The binder covers a patch of helix, loop and exposed strand on a lumazine-binding protein from Actinomycetota. Hydrophobic side chains lie among acidic and basic ones on this surface, and the 63-residue minibinder meets them with three strands of its own.

Target sequence: MNFEQADPAIKKLIADYFEVLHFQDMDLFDKVFHKNCVLYSAQGGELNIRPYDVYREAVANRTSPAELGNTRRDKVLMFDQISPTLALVKPQLEMFGGVMQDYLNIVFLDGQWWVMAKMWEKVGDAE

Starting binder sequence: MYRVLEVLYVYERDGKKYIVVLARDENGDKYILEIEFDDFMEQVRKGKIDADDELYYLIKKLQ

Predicted complex (target, then binder):
Amino acid sequence: MNFEQADPAIKKLIADYFEVLHFQDMDLFDKVFHKNCVLYSAQGGELNIRPYDVYREAVANRTSPAELGNTRRDKVLMFDQISPTLALVKPQLEMFGGVMQDYLNIVFLDGQWWVMAKMWEKVGDAE
Amino acid sequence: MYRVLEVLYVYERDGKKYIVVLARDENGDKYILEIEFDDFMEQVRKGKIDADDELYYLIKKLQ
């Protein structure tokens, strides 16, 4: 599906997602990630599971990409919407010297879109 | 070289105005760009960001 044709609310959610990761605006974090969100990685065969509270604390306590002067190249590689309540977005972004790709499952609940699940891997080094 | 597809929104933070756009590069890759408004306008003037006449008119109204 074409991300250009996604609902404005989905586009705003994804823009806010990128903003949160770069600036670490924790009030915005709470509007992007649902409180039941879980993050997963199995890169290199090592399981990493971060429930919302663990991830929120990690983001809040690290030096932000913005403070480090990291470049931003925030891409949307895939978009697919199953229904009015479920979609998949595949962003690519740069942070901390790496290029990250995610699979985001987003859901519509309580009048807004939320990131409900994230699976991620580092796929390269930032130039 | 980015071509603006859509203005998503503008906002202010810490006394500075930012514009958020959906854009495409020459390879067809899609980006969400968040840029300080004055810097964005400078990049349009320098040809680093391309906005068609309708979008440019809209963007000027948001300035």
């Amino acid at each position: 599906m074409n991300f250009e044709q996604a609902d404005p609310a989905i586009k705003k959610l994804i823009a806010d997602y990128f903003e949160v990761l770069h600036f670490q605006d924790m009030d915005l974090f709470d509007k992007v990630f649902h409180k039941n969100c879980v993050l997963y990685s199995a890169q290199g065969g090592e399981l990493n599971i971060r429930p919302y509270d663990v991830y929120r604390e990690a983001v809040a306590n690290r030096t932000s990409p913005a403070e480090l002067g990291n470049t931003r190249r925030d891409k949307v590689l895939m978009f697919d919407q199953i229904s009015p309540t479920l979609a998949l977005v595949k962003p690519q972004l740069e942070m901390f010297g790496g290029v990250m790709q995610d699979y985001l499952n987003i859901v519509f609940l309580d009048g807004q879109w939320w990131v409900m699940a994230k699976m991620w891997e580092k796929v390269g080094d930032a130039e | 070289m980015y071509r603006v597809l859509e203005v998503l929104y503008v906002y202010e933070r810490d006394g500075k105005k930012y514009i958020v756009v959906l854009a495409r590069d020459e390879n067809g890759d899609k980006y969400i760009l968040e840029i300080e408004f004055d810097d964005f306008m400078e990049q349009v003037r320098k040809g680093k960001i391309d906005a068609d006449d309708e979008l440019y008119y809209l963007i000027k109204k948001l300035q």

The binder's first strand runs along the target helix bearing K11, A15 and E19, its second rests against target F3 and E4, and its third makes backbone hydrogen bonds with target D74 and V76. Nothing here is measured in an assay: all structures and effects on binding are computed predictions. Each mutant is compared with the parent sequence, meaning the best binder up to that point.

## Mutant 1: L8F/L22R

When L8F/L22R is modeled, the complex is strongly destabilized. In the parent sequence, L8 on the first strand touches target K11, and L22 on the second lies against target F3 and E4. The mutant cannot be placed reliably, so its contacts are unknown. Either the bulkier ring or the new charge beside a phenylalanine could be responsible.

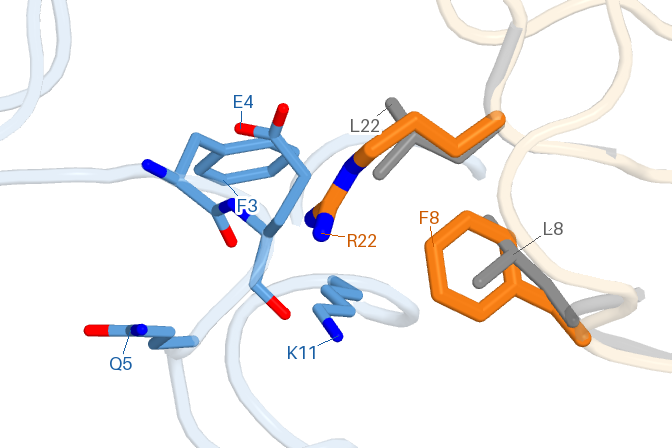
L8F/L22R is overlaid on the parent pose near target F3, E4 and K11, with old side chains gray, new ones orange and target residues blue. In every panel, a dashed line is a polar contact in that particular model; only those that persist from model to model count as bonds in the text.

## Mutant 2: D29S

D29S greatly diminishes predicted binding. Binder D29, on the third strand, rests against target K75 and forms a salt bridge with it. Serine is shorter and neutral, and the mutant has no dependable binding mode, which suggests that the charge pair matters.

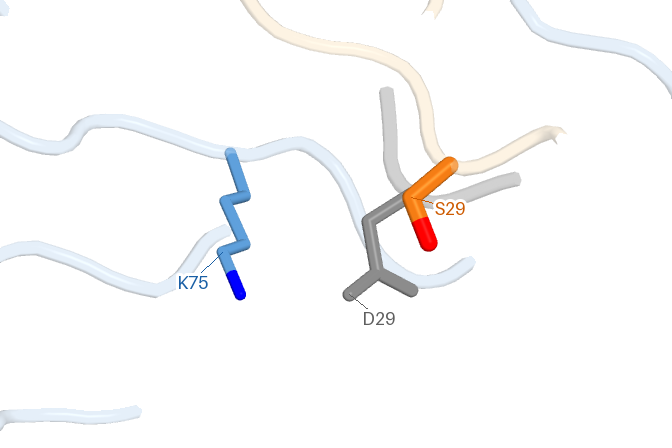
D29S is shown beside target K75.

## Mutant 3: I32Y

Given I32Y, the mutant is expected to bind far less well than the parent sequence. Binder I32 nestles among target F3, I14, A15, F18 and V76, while its backbone hydrogen bonds to target D74. No trustworthy arrangement emerges with tyrosine, whose ring and polar hydroxyl probably fit this hydrophobic pocket poorly.

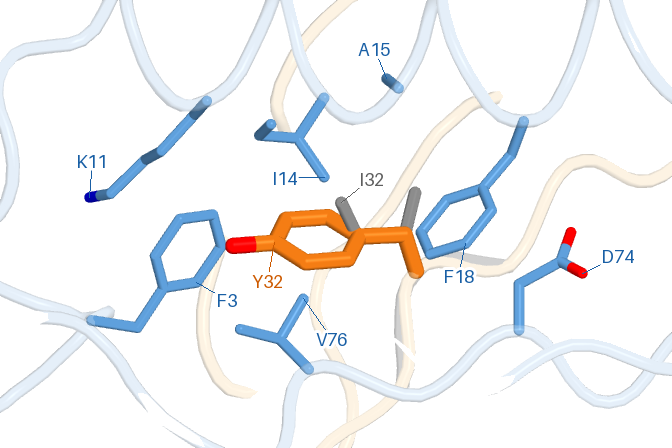
I32Y is overlaid on the parent pose among target F3, I14, A15, F18 and V76.

## Mutant 4: D29Q

For D29Q, predicted affinity falls steeply relative to the parent sequence. The binder's placement again becomes uncertain. Glutamine is longer than serine and can form hydrogen bonds, but it too lacks the negative charge that pairs aspartate with target K75, a likely reason for both results.

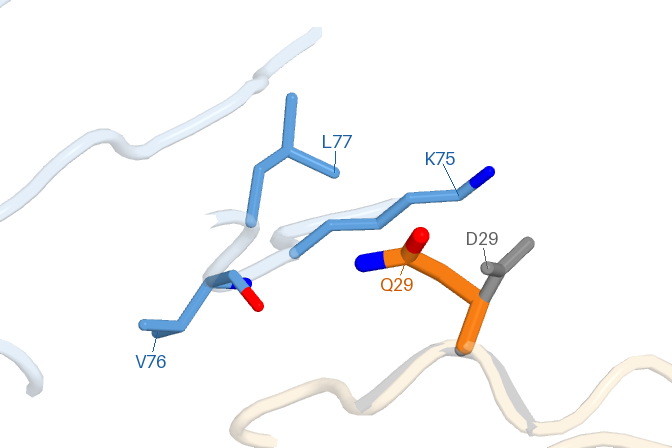
D29Q is overlaid on the parent pose near target K75, V76 and L77.

## Mutant 5: I32W

Modeling I32W gives a much less stable complex. The isoleucine's contacts around target I14 and F18 give way to no well-defined pose. Tryptophan is largely hydrophobic, so this result and that of tyrosine together point to size and shape as the pocket's constraint.

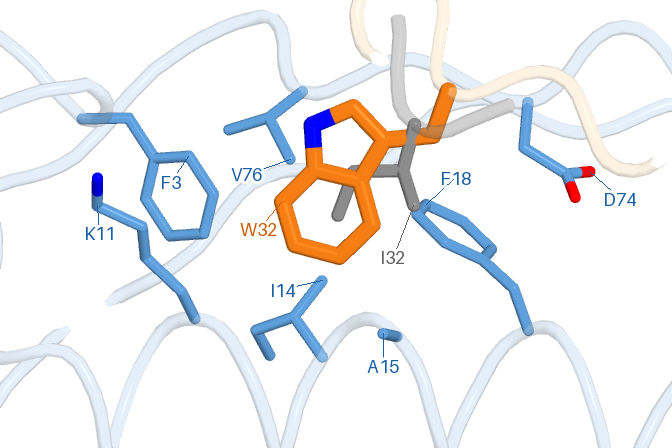
I32W is shown with target F3, I14, A15, F18 and V76.

## Mutant 6: Y31D

With Y31D, computed binding is sharply diminished. Binder Y31, on the third strand, lies against target R73 and K75 and hydrogen bonds to the latter. An acid might seem to suit these basic neighbors, yet the mutant does not dock convincingly. Their long side chains may need the broad surface of a ring to rest on.

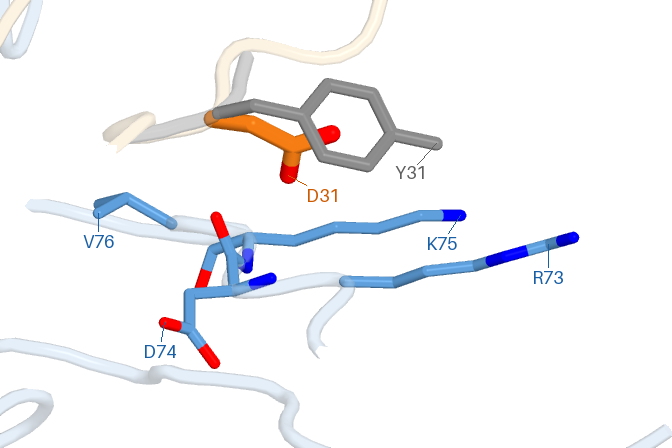
Y31D is overlaid on the parent pose beside target R73, D74 and K75.

## Mutant 7: L22Y

The L22Y mutant is expected to fall far short of the parent sequence in binding. Its position on the target is unresolved. The space that leucine fills against target F3 and E4 may not accept a larger, more polar side chain, which would also fit the earlier mutant containing arginine here.

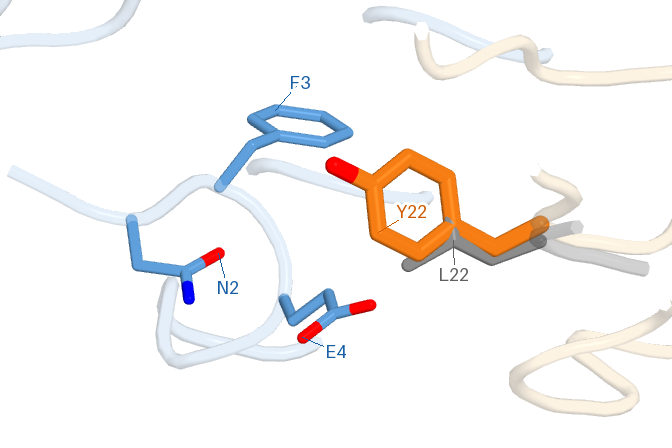
L22Y is shown near target N2, F3 and E4.

## Mutant 8: K30L

For K30L, predicted affinity rises. Binder K30, on the third strand, hydrogen bonds to target N2 and forms a salt bridge with target E4. Leucine gives these up to lie against target F3, keeping the backbone hydrogen bond with target V76. Binder R24 now pairs with target E4, so the gain plausibly comes from adding hydrophobic contact while that acid still has a partner. K30L enters the parent sequence.

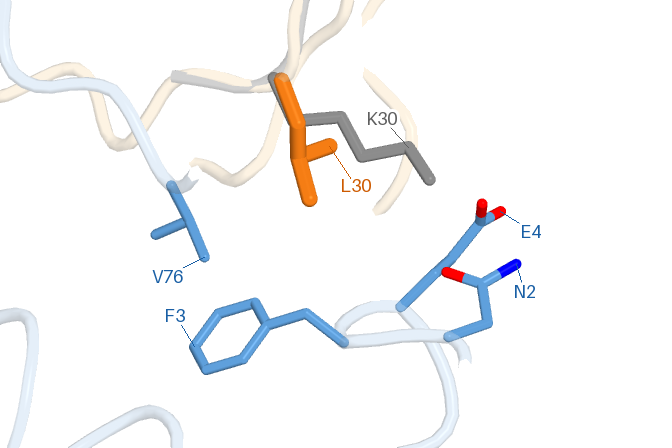
K30L is shown with target N2, F3, E4 and V76.

## Mutant 9: L22I/E34K

When L22I/E34K is modeled, the complex is destabilized. Binder I22 still touches target F3 but exchanges target E4 for K11. On the third strand, binder E34 pairs with target R72 while sitting near the like charge of target E19. Lysine reverses this, bridging to E19 and touching target F23 but approaching the positive R72. One repulsion thus seems to replace another, though either mutation could cause the loss.

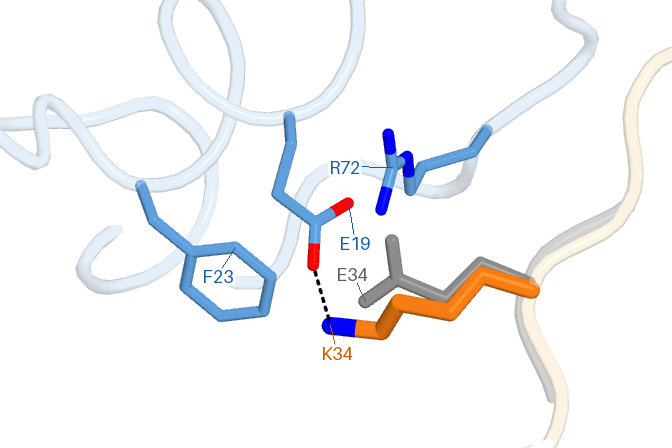
E34K is shown with target E19, F23 and R72.

## Mutant 10: D29F/L30K

D29F/L30K severely weakens predicted binding. No reliable pose remains. Phenylalanine cannot form the salt bridge with target K75, and restoring lysine removes the leucine that meets target F3. Earlier mutants suggest that both changes are costly, but their shares cannot be separated.

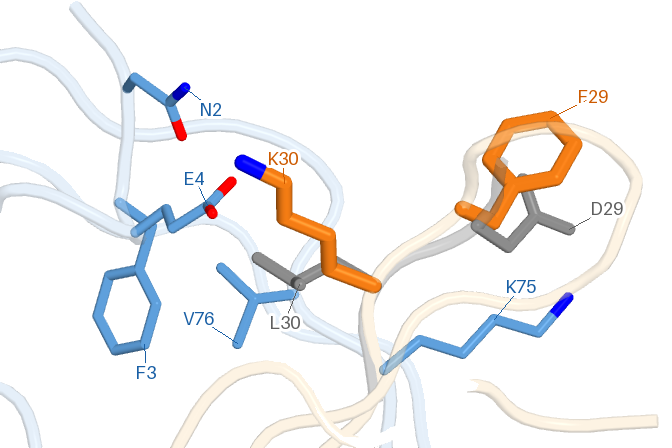
D29F/L30K is overlaid on the parent pose near target F3, E4, K75 and V76.

## Mutant 11: D50K

Given D50K, the mutant is expected to bind about as well as the parent sequence. Position 50 lies in a binder loop, where neither residue makes lasting contact with the target. Elsewhere, binder E6 gains packing against target K11, to no evident benefit. The parent sequence stays as it is.

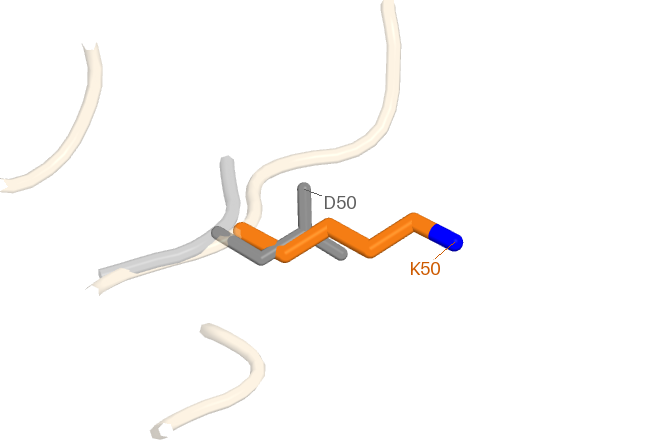
D50K is shown with no target residue near enough to draw.

## Mutant 12: V20L/L22V

For V20L/L22V, computed affinity falls. On the second strand, binder V20 only grazes target A15, whereas L20 reaches target E19. The shorter V22 loses steady contact with target F3 and E4. Packing also shifts nearby: binder Y9 leaves target A15, binder Y11 gains target E19, and binder E34 moves from target R72 to F23. The lost contact at position 22 is a plausible cause, although neither mutation is tested alone.

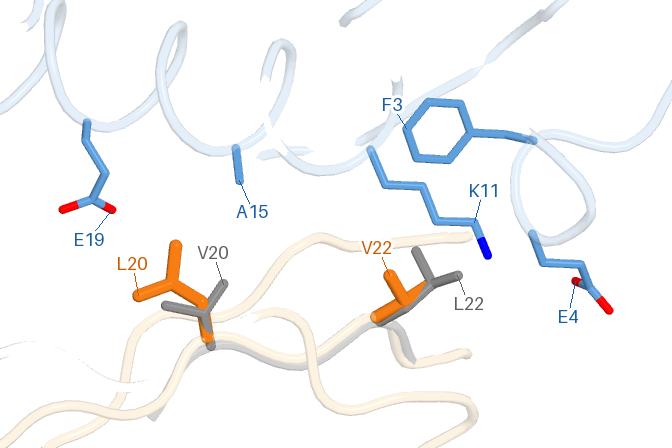
V20L/L22V is shown with target F3, E4, A15 and E19.

## Mutant 13: E6A

With E6A, the modeled complex is greatly destabilized. Binder E6, on the first strand, forms a salt bridge with target K11, while alanine makes no persistent contact. Binder E34 also loses its packing against target R72. As at position 29, an acid facing a target lysine appears to be an important anchor.

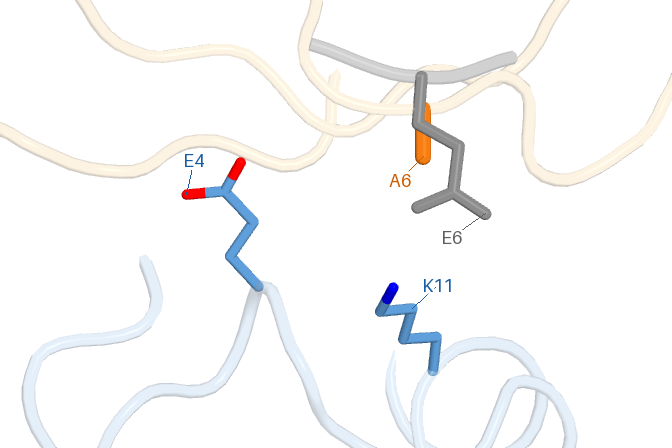
E6A is shown near target E4 and K11.

## Mutant 14: Y31W

Y31W diminishes predicted binding. Tryptophan still lies against target R73 and K75, which may explain why it costs less than aspartate. However, the hydrogen bond to K75 disappears, as do the contacts of binder Y9 with target K12 and binder I32 with target F3. The larger ring may disturb how the binder is seated.

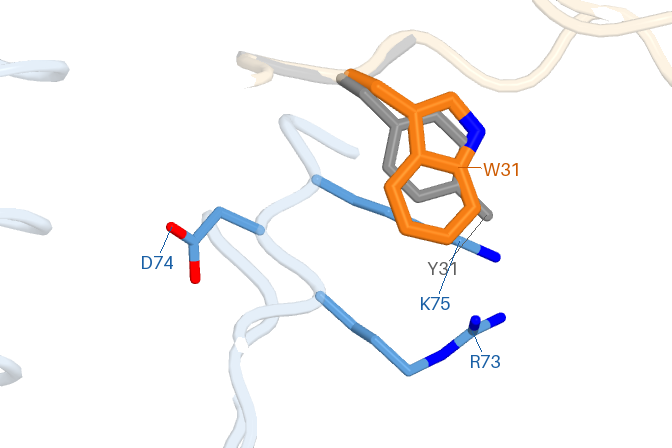
Y31W is shown beside target R73, D74 and K75.

## Mutant 15: E34N/D50K

Given E34N/D50K, the mutant is expected to surpass the parent sequence in binding. Binder N34 gives up the salt bridge and packing with target R72, but replaces the repulsion from target E19 with a hydrogen bond. Binder K50 still has no steady contact and changes little on its own, so E34N probably supplies the gain. Between opposite charges, a neutral amide repels neither, unlike glutamate or lysine. Both mutations are carried forward.

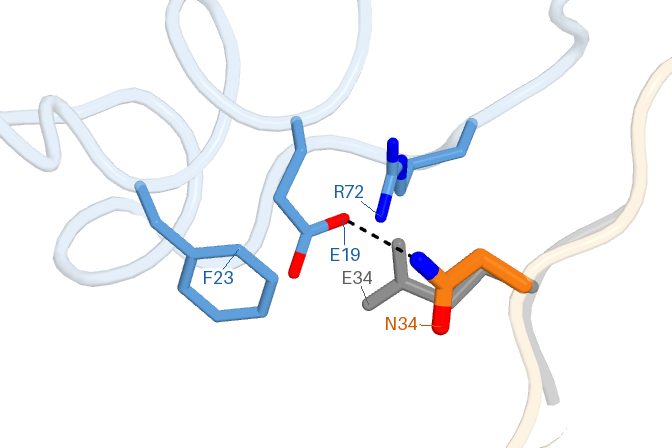
E34N is shown with target E19, F23 and R72.

## Mutant 16: Y18R

For Y18R, predicted affinity rises above that of the parent sequence. Binder Y18, on the second strand, has no stable contact with the target, whereas arginine reaches target F23. Binder Y11 also gains packing against target E19, and binder R13 against target E19 and D25. These additions apparently outweigh placing a positive charge near target R72. Y18R is kept.

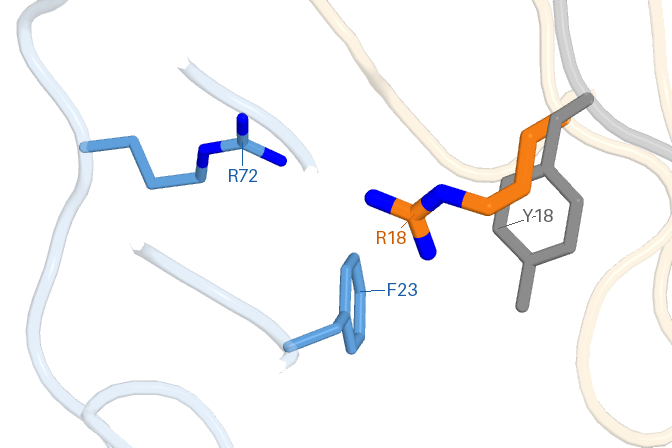
Y18R is shown near target F23 and R72.

## The resulting binder

The best design overall carries Y18R/K30L/E34N/D50K. It has a confidently modeled interface and is predicted to bind far better than the starting sequence.

Final binder sequence: MYRVLEVLYVYERDGKKRIVVLARDENGDLYILNIEFDDFMEQVRKGKIKADDELYYLIKKLQ

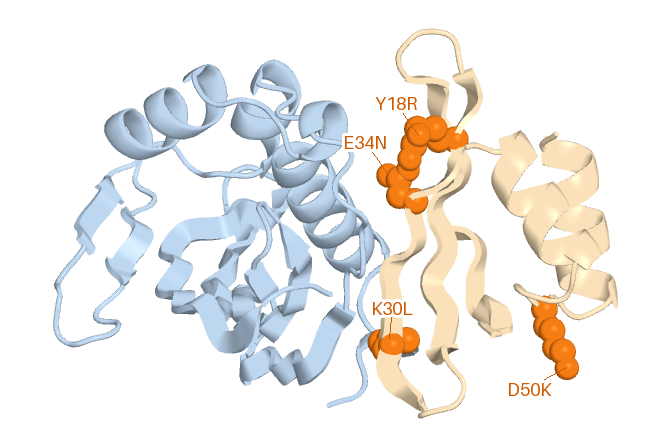
The whole final complex shows the target in pale blue, the binder in pale orange and the side chains of Y18R/K30L/E34N/D50K as orange spheres.

The predictions favor a binder that pairs its third strand with the backbone of target D74 and V76 and covers the area around target F3 with medium-sized aliphatic side chains: isoleucine at position 32 and leucines at 22 and 30. Around this core, they favor acids at binder positions 6 and 29, facing target K11 and K75, and tyrosine at 31 against target R73 and K75. That tyrosine's hydrogen bond is absent from the final model, so the fit of its ring may matter more.

Near target E19, F23 and R72, the preferred binder residues are a neutral hydrogen-bonding side chain at 34 and arginine at 18, while loop position 50 accepts either charge. The changes to avoid, by these predictions, are large aromatics at 22 or 32, loss of the acid at 6 or 29, and a small acid or a bulkier ring at 31.